Reshaping a minibinder against a helical protein surface

A lone arginine supplies the only positive charge at the heart of this binding site, with methionines and other hydrophobic residues nearby and acidic side chains farther out. It belongs to the target, an ABC transporter Uup C-terminal domain-containing protein from Parabacteroides.

Target sequence: MAIIPIAQRLSDIEERANRLKRRIEMLTSDSDFLAETMISRPWQDMTAQRRLLNEWSEEIDKLEHDLNILRNEWSRLNNINKRNKSFKNQTV

The starting design is a helical minibinder of 65 residues: MTANELVAVLLEAKKQSKKSKLRREYAKAAAWVGSSQGNPKVLAEAMRIGIELAENDPDQAHLLN

Modelled complex:
Amino acid sequence: MAIIPIAQRLSDIEERANRLKRRIEMLTSDSDFLAETMISRPWQDMTAQRRLLNEWSEEIDKLEHDLNILRNEWSRLNNINKRNKSFKNQTV
Amino acid sequence: MTANELVAVLLEAKKQSKKSKLRREYAKAAAWVGSSQGNPKVLAEAMRIGIELAENDPDQAHLLN
Repeated sequence: MAIIPIAQRLSDIEERANRLKRRIEMLTSDSDFLAETMISRPWQDMTAQRRLLNEWSEEIDKLEHDLNILRNEWSRLNNINKRNKSFKNQTV
Repeated sequence: MTANELVAVLLEAKKQSKKSKLRREYAKAAAWVGSSQGNPKVLAEAMRIGIELAENDPDQAHLLN
């Protein structure tokens, strides 16, 4: 397998991070709607809805953790990429 | 403090908070209280949670408790 260029690795990380962001946004929107529903209907048994809200919150926590890992790797690679460009530009 | 009053306090804290995780925690606590039918154990626990969240929230410098 050939060496993957650092620019391609950066692009792949950005794409994965964007997918995580979109899923987080969707779950957050669903969670906000569900919470508002539970507040606005105090006469209904919302036990299943409360469980679902907690499950979505846990999933968001996992996705935010994964996103943070990707951001840290992106930063590490970006610093390497900048050093490589700076060194190259300093050639005689 | 009534359930309705606690829901209002938690939703106001959510509105003021800029941290996504804290906003989510305030919303979960408010929903739990709102669907608890006045259960005093839920009110007490949600109140404790709300105070802890606010103490660790830079956007609640005025403290809600």

All structures and effects described here come from comparing computed models, and none is measured. Each mutant carries substitutions in the binder and is judged against the template, meaning the best design so far.

Against the starting template, V7Y with R24Y is predicted to make a far poorer binder. The binder's Val7, on helix 1, rests on target Ile39. Its Arg24, on helix 2, hydrogen-bonds to target Ser57, lies against Ile60 and forms salt bridges with Asp61 and Glu64. Tyrosine has no positive charge to offer those acids, a plausible cost, although the mutant cannot be placed reliably enough to check.

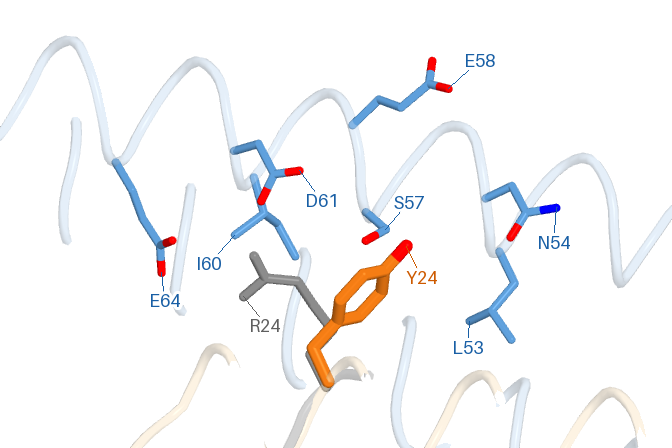
R24Y is overlaid on the template's pose, with the old side chain gray, the new one orange and target residues, including Ser57, Asp61 and Glu64, blue. Throughout, dashed lines are the polar contacts of just the one model drawn; the text goes by what most predictions agree on, which may be fewer bonds.

S20M, R24E and A30M yield a binder expected to grip the target far less firmly. In the template, Ser20 only grazes target Glu64, and Ala30 target Ile39. No dependable complex emerges, but glutamate at position 24 would face the target's Asp61 and Glu64, so repulsion is a reasonable suspect.

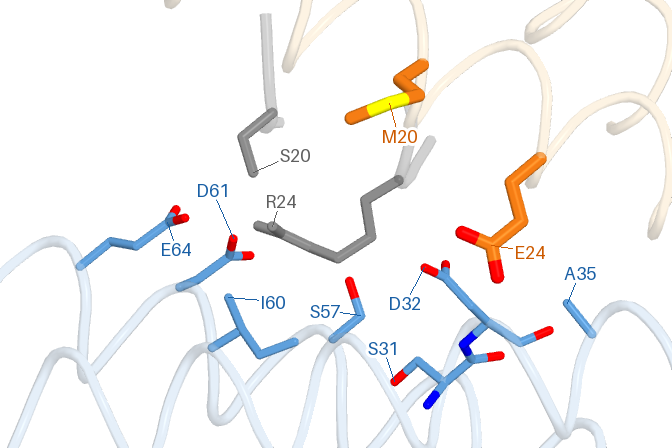
R24E and S20M are laid onto the template's pose near target Ser57, Asp61 and Glu64.

Together, A27Q, K28M and E52Q are modelled as an affinity-enhancing change. Where binder Ala27 hardly reached target Ala35, Gln27 lies against it and hydrogen-bonds to target Asp32. Binder Met28 gives up the lysine's hydrogen bond to target Ser57 but stretches along Leu53, Asn54 and Ser57. Position 52, on helix 3, makes no lasting contact either way, while binder Gln37 gains a hydrogen bond to the backbone of target Pro42. Fuller contact along helix 2 may explain the gain, and all three substitutions enter the template.

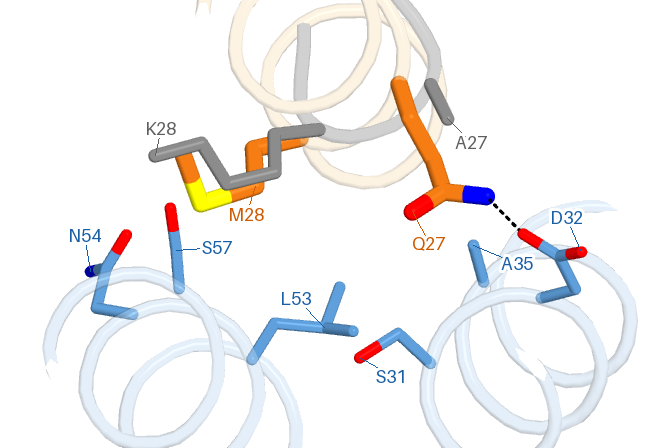
K28M and A27Q appear with target Asp32, Ala35, Leu53, Asn54 and Ser57.

The mutant K14E, R24E, Q27L is, by prediction, a much worse binder. Its placement is uncertain, so we reason from the template. Binder Lys14 sits near target Asp32 and Arg24 pairs with target Asp61 and Glu64, so both charge reversals would bring acid toward acid. Leucine also lacks the amide through which Gln27 bonds to the target.

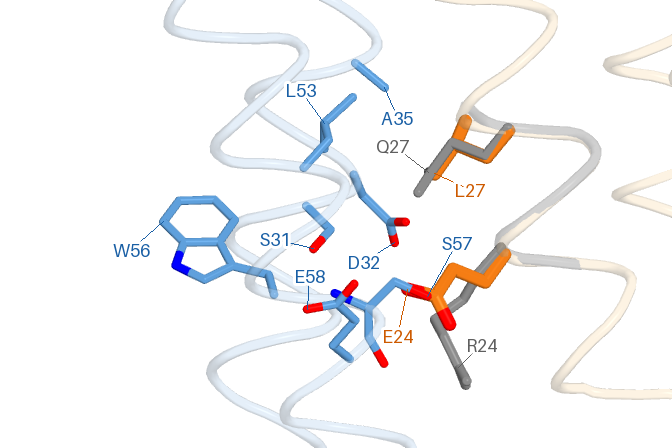
R24E and Q27L are superimposed on the template's pose beside target Asp32, Ala35 and Ser57.

For N4K, Y26F and W32V, computed affinity improves on the template. Binder positions 4 and 26 have no steady contact before or after, and Val32 leans on the target's lone site arginine, Arg50, as tryptophan did. Some contacts even disappear, including the hydrogen bond from binder Gln37 to target Pro42. The contacts do not explain this gain, but all three substitutions are carried forward.

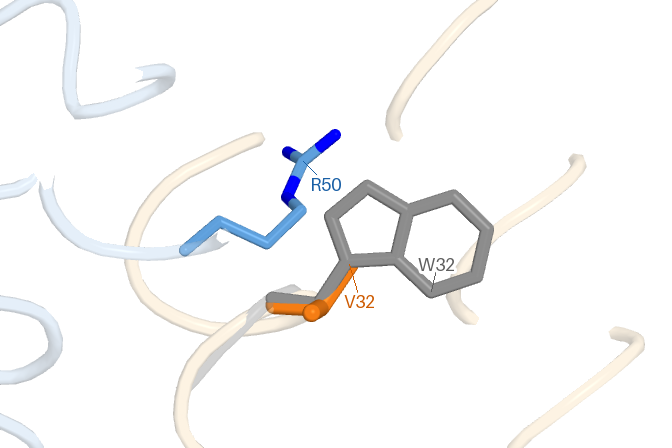
W32V is shown beside target Arg50.

Q27R, V32E and S35A are predicted to leave the binder far poorer than the template. They alter Gln27, bonded to target Asp32; Val32, against target Arg50; and Ser35, against target Met38 and Met46. On paper both new charges complement their neighbours, yet no trustworthy binding arrangement results. Matching charges does not guarantee that the side chains fit.

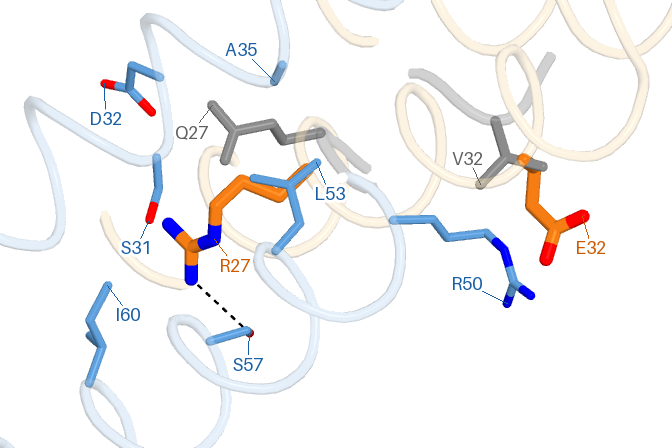
Q27R and V32E are drawn with target Asp32, Ala35 and Arg50.

V7F with K21Y yields a binder modelled to hold the target less firmly. The larger Phe7 keeps target Ile39 and also reaches Pro42 and Trp43, whereas Tyr21 loses the lysine's salt bridge to target Asp61. The binder shifts: its Ala3 and Lys4 meet target Trp43, its Lys14 trades target Asp32 for Glu36, and its Ser20 and Arg24 lose hydrogen bonds to target Glu64 and Ser57. The added packing apparently fails to repay the disturbed polar contacts.

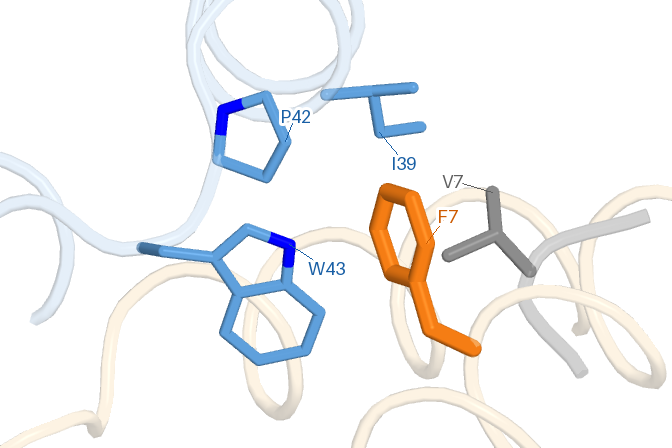
V7F is seen with target Ile39, Pro42 and Trp43.

The L11F, K21A pair is computed to reduce affinity sharply. Binder Leu11, on helix 1, nestles against target Ile39, but phenylalanine loses that contact and merely brushes target Glu36. Alanine at position 21 cannot form the salt bridge to target Asp61. A hydrophobic contact and an ionic one vanish together, so their shares of the damage are unknown.

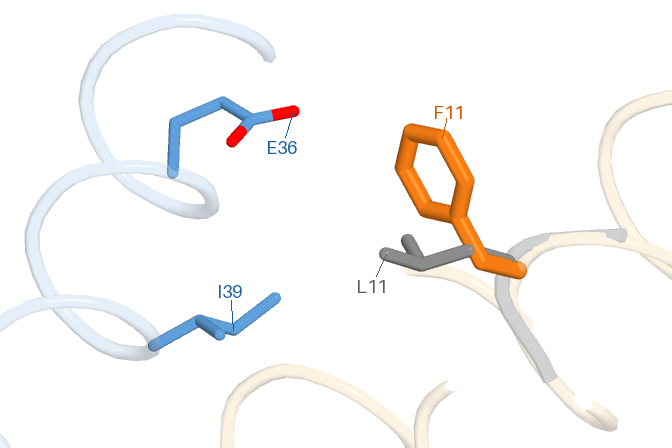
L11F appears alongside target Glu36 and Ile39.

With V7Y, Q27H and A31L, the prediction is a much worse binder. In the template, Val7 touches target Ile39, Gln27 bonds to target Asp32, and Ala31 tucks against target Ala35 and Met38. An alanine in contact often marks a close approach between helices, which leucine could obstruct. Without a credible model of the complex, that remains a guess.

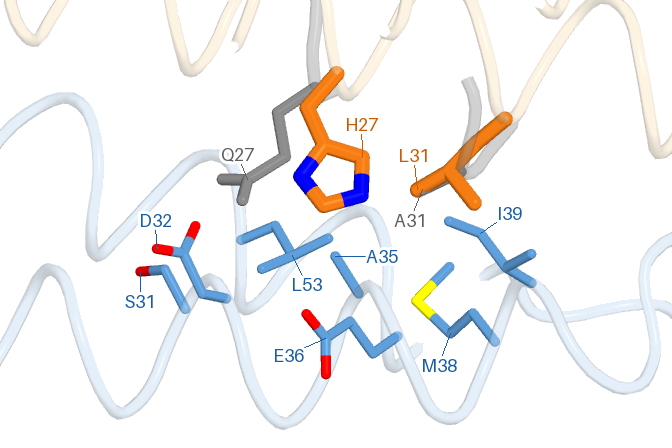
A31L and Q27H are shown among target Asp32, Ala35, Met38 and Ile39.

For K14R, V32A and S36E, expected affinity declines steeply from the template. Binder Lys14 pairs with target Asp32, Val32 meets target Arg50, and Ser36 lies at the fringe of that same arginine. The substitutions preserve the charge at 14, trim the side chain at 32 and add an acid at 36. The mutant finds no convincing position, and the old contacts single out no culprit.

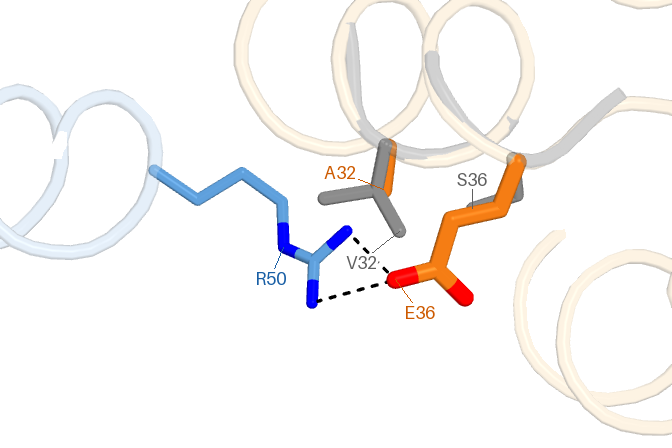
S36E and V32A are pictured with target Arg50.

Against the template, V7M with Q27T is predicted to give a far poorer binder. Binder Met7 fails to keep valine's contact with target Ile39. Thr27 loses the hydrogen bond to target Asp32 and scarcely reaches Ala35. Threonine is polar, like glutamine, but is probably too short to span this gap.

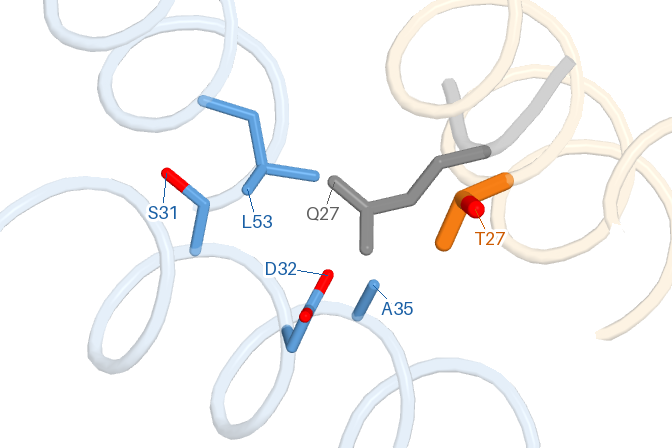
Q27T is displayed with target Ser31, Asp32, Ala35 and Leu53.

M28K, V32W and Q52E yield a binder expected to grip about as firmly as the template, which is retained. All three restore starting residues. Lys28 regains its hydrogen bond to target Ser57 and Trp32 lies on target Arg50, while the salt bridge from binder Lys14 to target Asp32 is among the contacts lost. This tolerance hints that the earlier gains owe more to the substitutions left in place, such as A27Q, though none is tested alone.

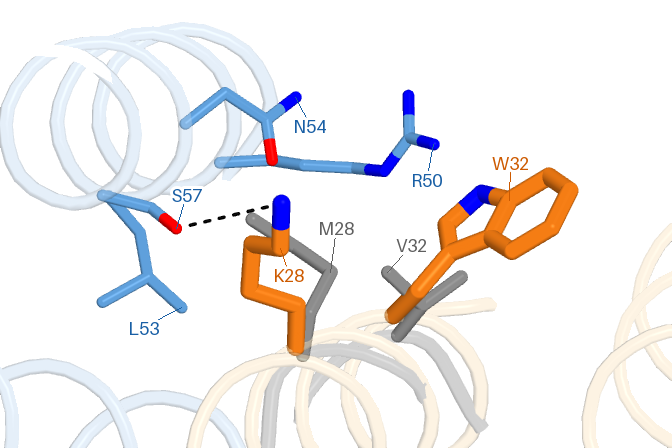
M28K and V32W appear with target Arg50, Leu53, Asn54 and Ser57.

The combination of S35M and V42E is modelled to enhance affinity. Binder Met35 keeps serine's contacts with target Met38 and Met46, extends to Arg50, and adds a hydrogen bond between its own backbone and that of target Met38. A flexible, nonpolar side chain plausibly suits these methionines and the arginine's hydrocarbon stem. On helix 3, Glu42 loses valine's faint contact with target Arg50, and binder Gln37 stops resting on target Pro42. The contacts point toward Met35, but the gain belongs to the pair, and both join the template.

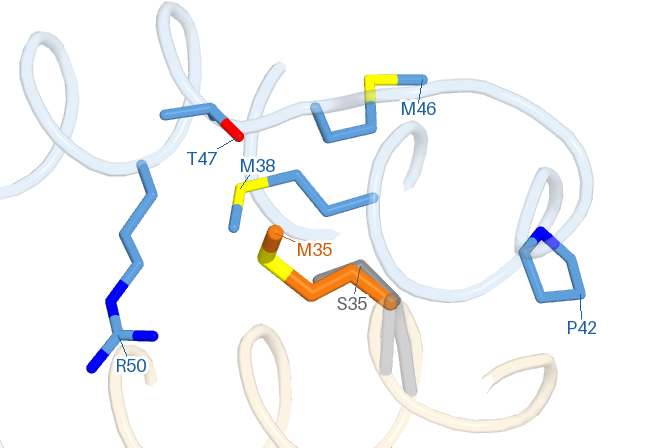
S35M is shown amid target Met38, Pro42, Met46, Thr47 and Arg50.

The mutant K14R, Q27L, G34Y is forecast to be a much worse binder. It has no well-defined docking position. Leucine would remove the hydrogen bond from binder Gln27 to target Asp32, which is also the partner of Lys14. Binder Gly34 skims target Met38, Ile39 and Pro42, where a tyrosine ring may find no room.

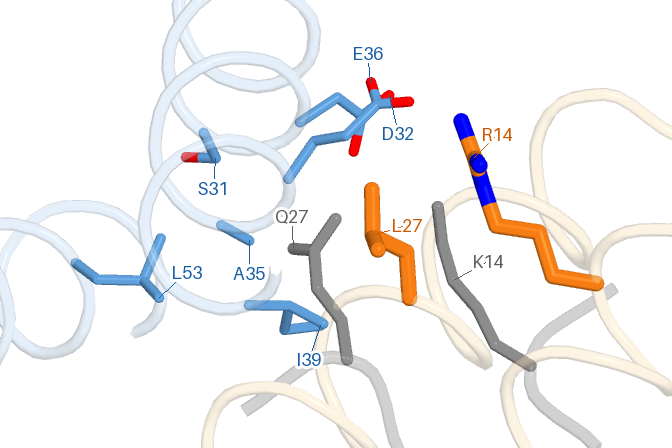
Q27L and K14R are drawn near target Asp32, Ala35 and Glu36.

For K21Q, R24K and Q37E, predicted affinity falls far below the template's. Glutamine removes the charge that binder Lys21 offers target Asp61, and Glu37 puts an acid near target Ile39 and Pro42. Lysine keeps the charge at position 24 but lacks arginine's broad guanidinium group, which may be needed to engage target Ser57, Asp61 and Glu64 at once. The modelled complex is too uncertain to confirm this.

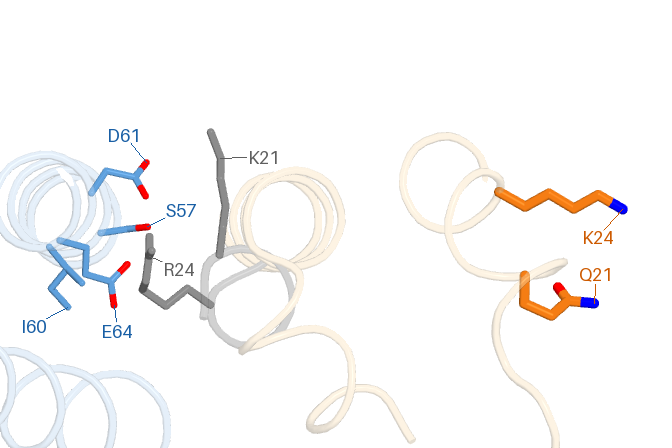
R24K and K21Q are overlaid on the template's pose with target Ser57, Ile60, Asp61 and Glu64.

M28Q, M35S and N56D are predicted to leave a far poorer binder. In the template, Met28 covers target Leu53 and Asn54, Met35 covers target Met38, Met46 and Arg50, and Asn56 makes no steady contact. Lost hydrophobic packing may contribute, but earlier templates manage with Lys28 and Ser35, so it does not fully explain why this mutant has no reliable fit.

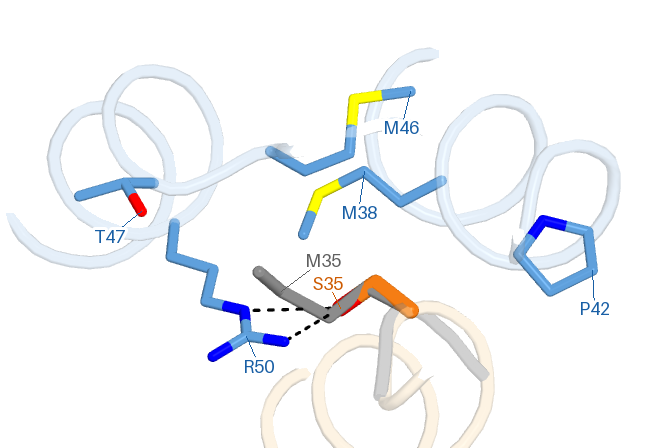
M35S is seen with target Met38, Met46 and Arg50.

K14M, V32N and M35A yield a binder computed to hold on far less firmly. Methionine cannot keep the salt bridge from binder Lys14 to target Asp32, while asparagine and alanine offer less nonpolar surface to target Arg50, Met38 and Met46. These losses may add up, although no clear binding geometry is available to show it.

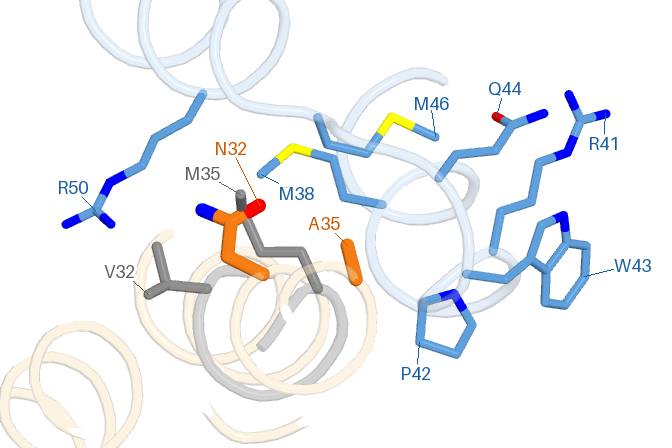
M35A and V32N are laid onto the template's pose near target Met38, Met46 and Arg50.

The best design overall is the template completed by S35M and V42E. It carries N4K, Y26F, A27Q, K28M, W32V, S35M, V42E and E52Q, and is predicted to bind far better than the starting design, with a confidently modelled interface.

Final sequence: MTAKELVAVLLEAKKQSKKSKLRREFQMAAAVVGMSQGNPKELAEAMRIGIQLAENDPDQAHLLN

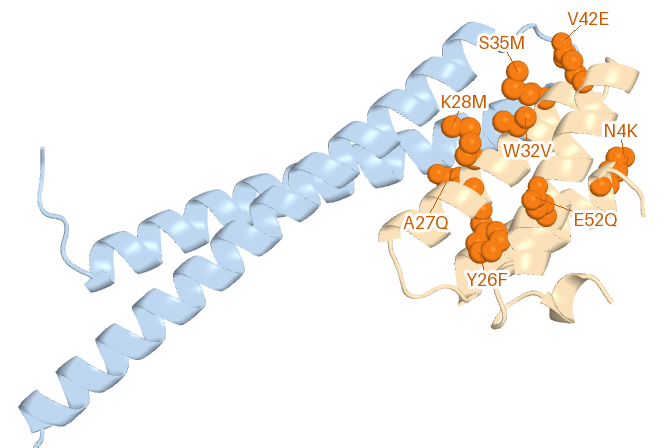
The whole final complex has the target in pale blue and the binder in pale orange, with side chains that differ from the start as orange spheres.

The predictions favor a binder whose helix 2 follows the changing chemistry of the target surface. At the acidic end, they favor Arg24 facing target Ser57, Ile60, Asp61 and Glu64, supported by Lys21 on target Asp61 and Ser20 on target Glu64. In the middle, they favor a long, neutral hydrogen-bond donor, Gln27, for target Asp32, and a small Ala31 against target Ala35 and Met38. At the other end, the best design lays a flexible, hydrophobic Met35 across target Met38, Met46 and Arg50. Binder positions 28 and 32 allow some choice, since methionine with valine fares about as well as lysine with tryptophan. Helix 1 adds the aliphatic Val7 and Leu11 on target Ile39, and Lys14 on target Asp32.

The predictions disfavor mutants that put acids opposite the target's acids, replace binder Arg24 or Gln27, remove the charge of Lys21, or add bulk at binder positions 7, 11, 31 or 34. Because every mutant combines substitutions, these preferences are inferences from recurring patterns and modelled contacts.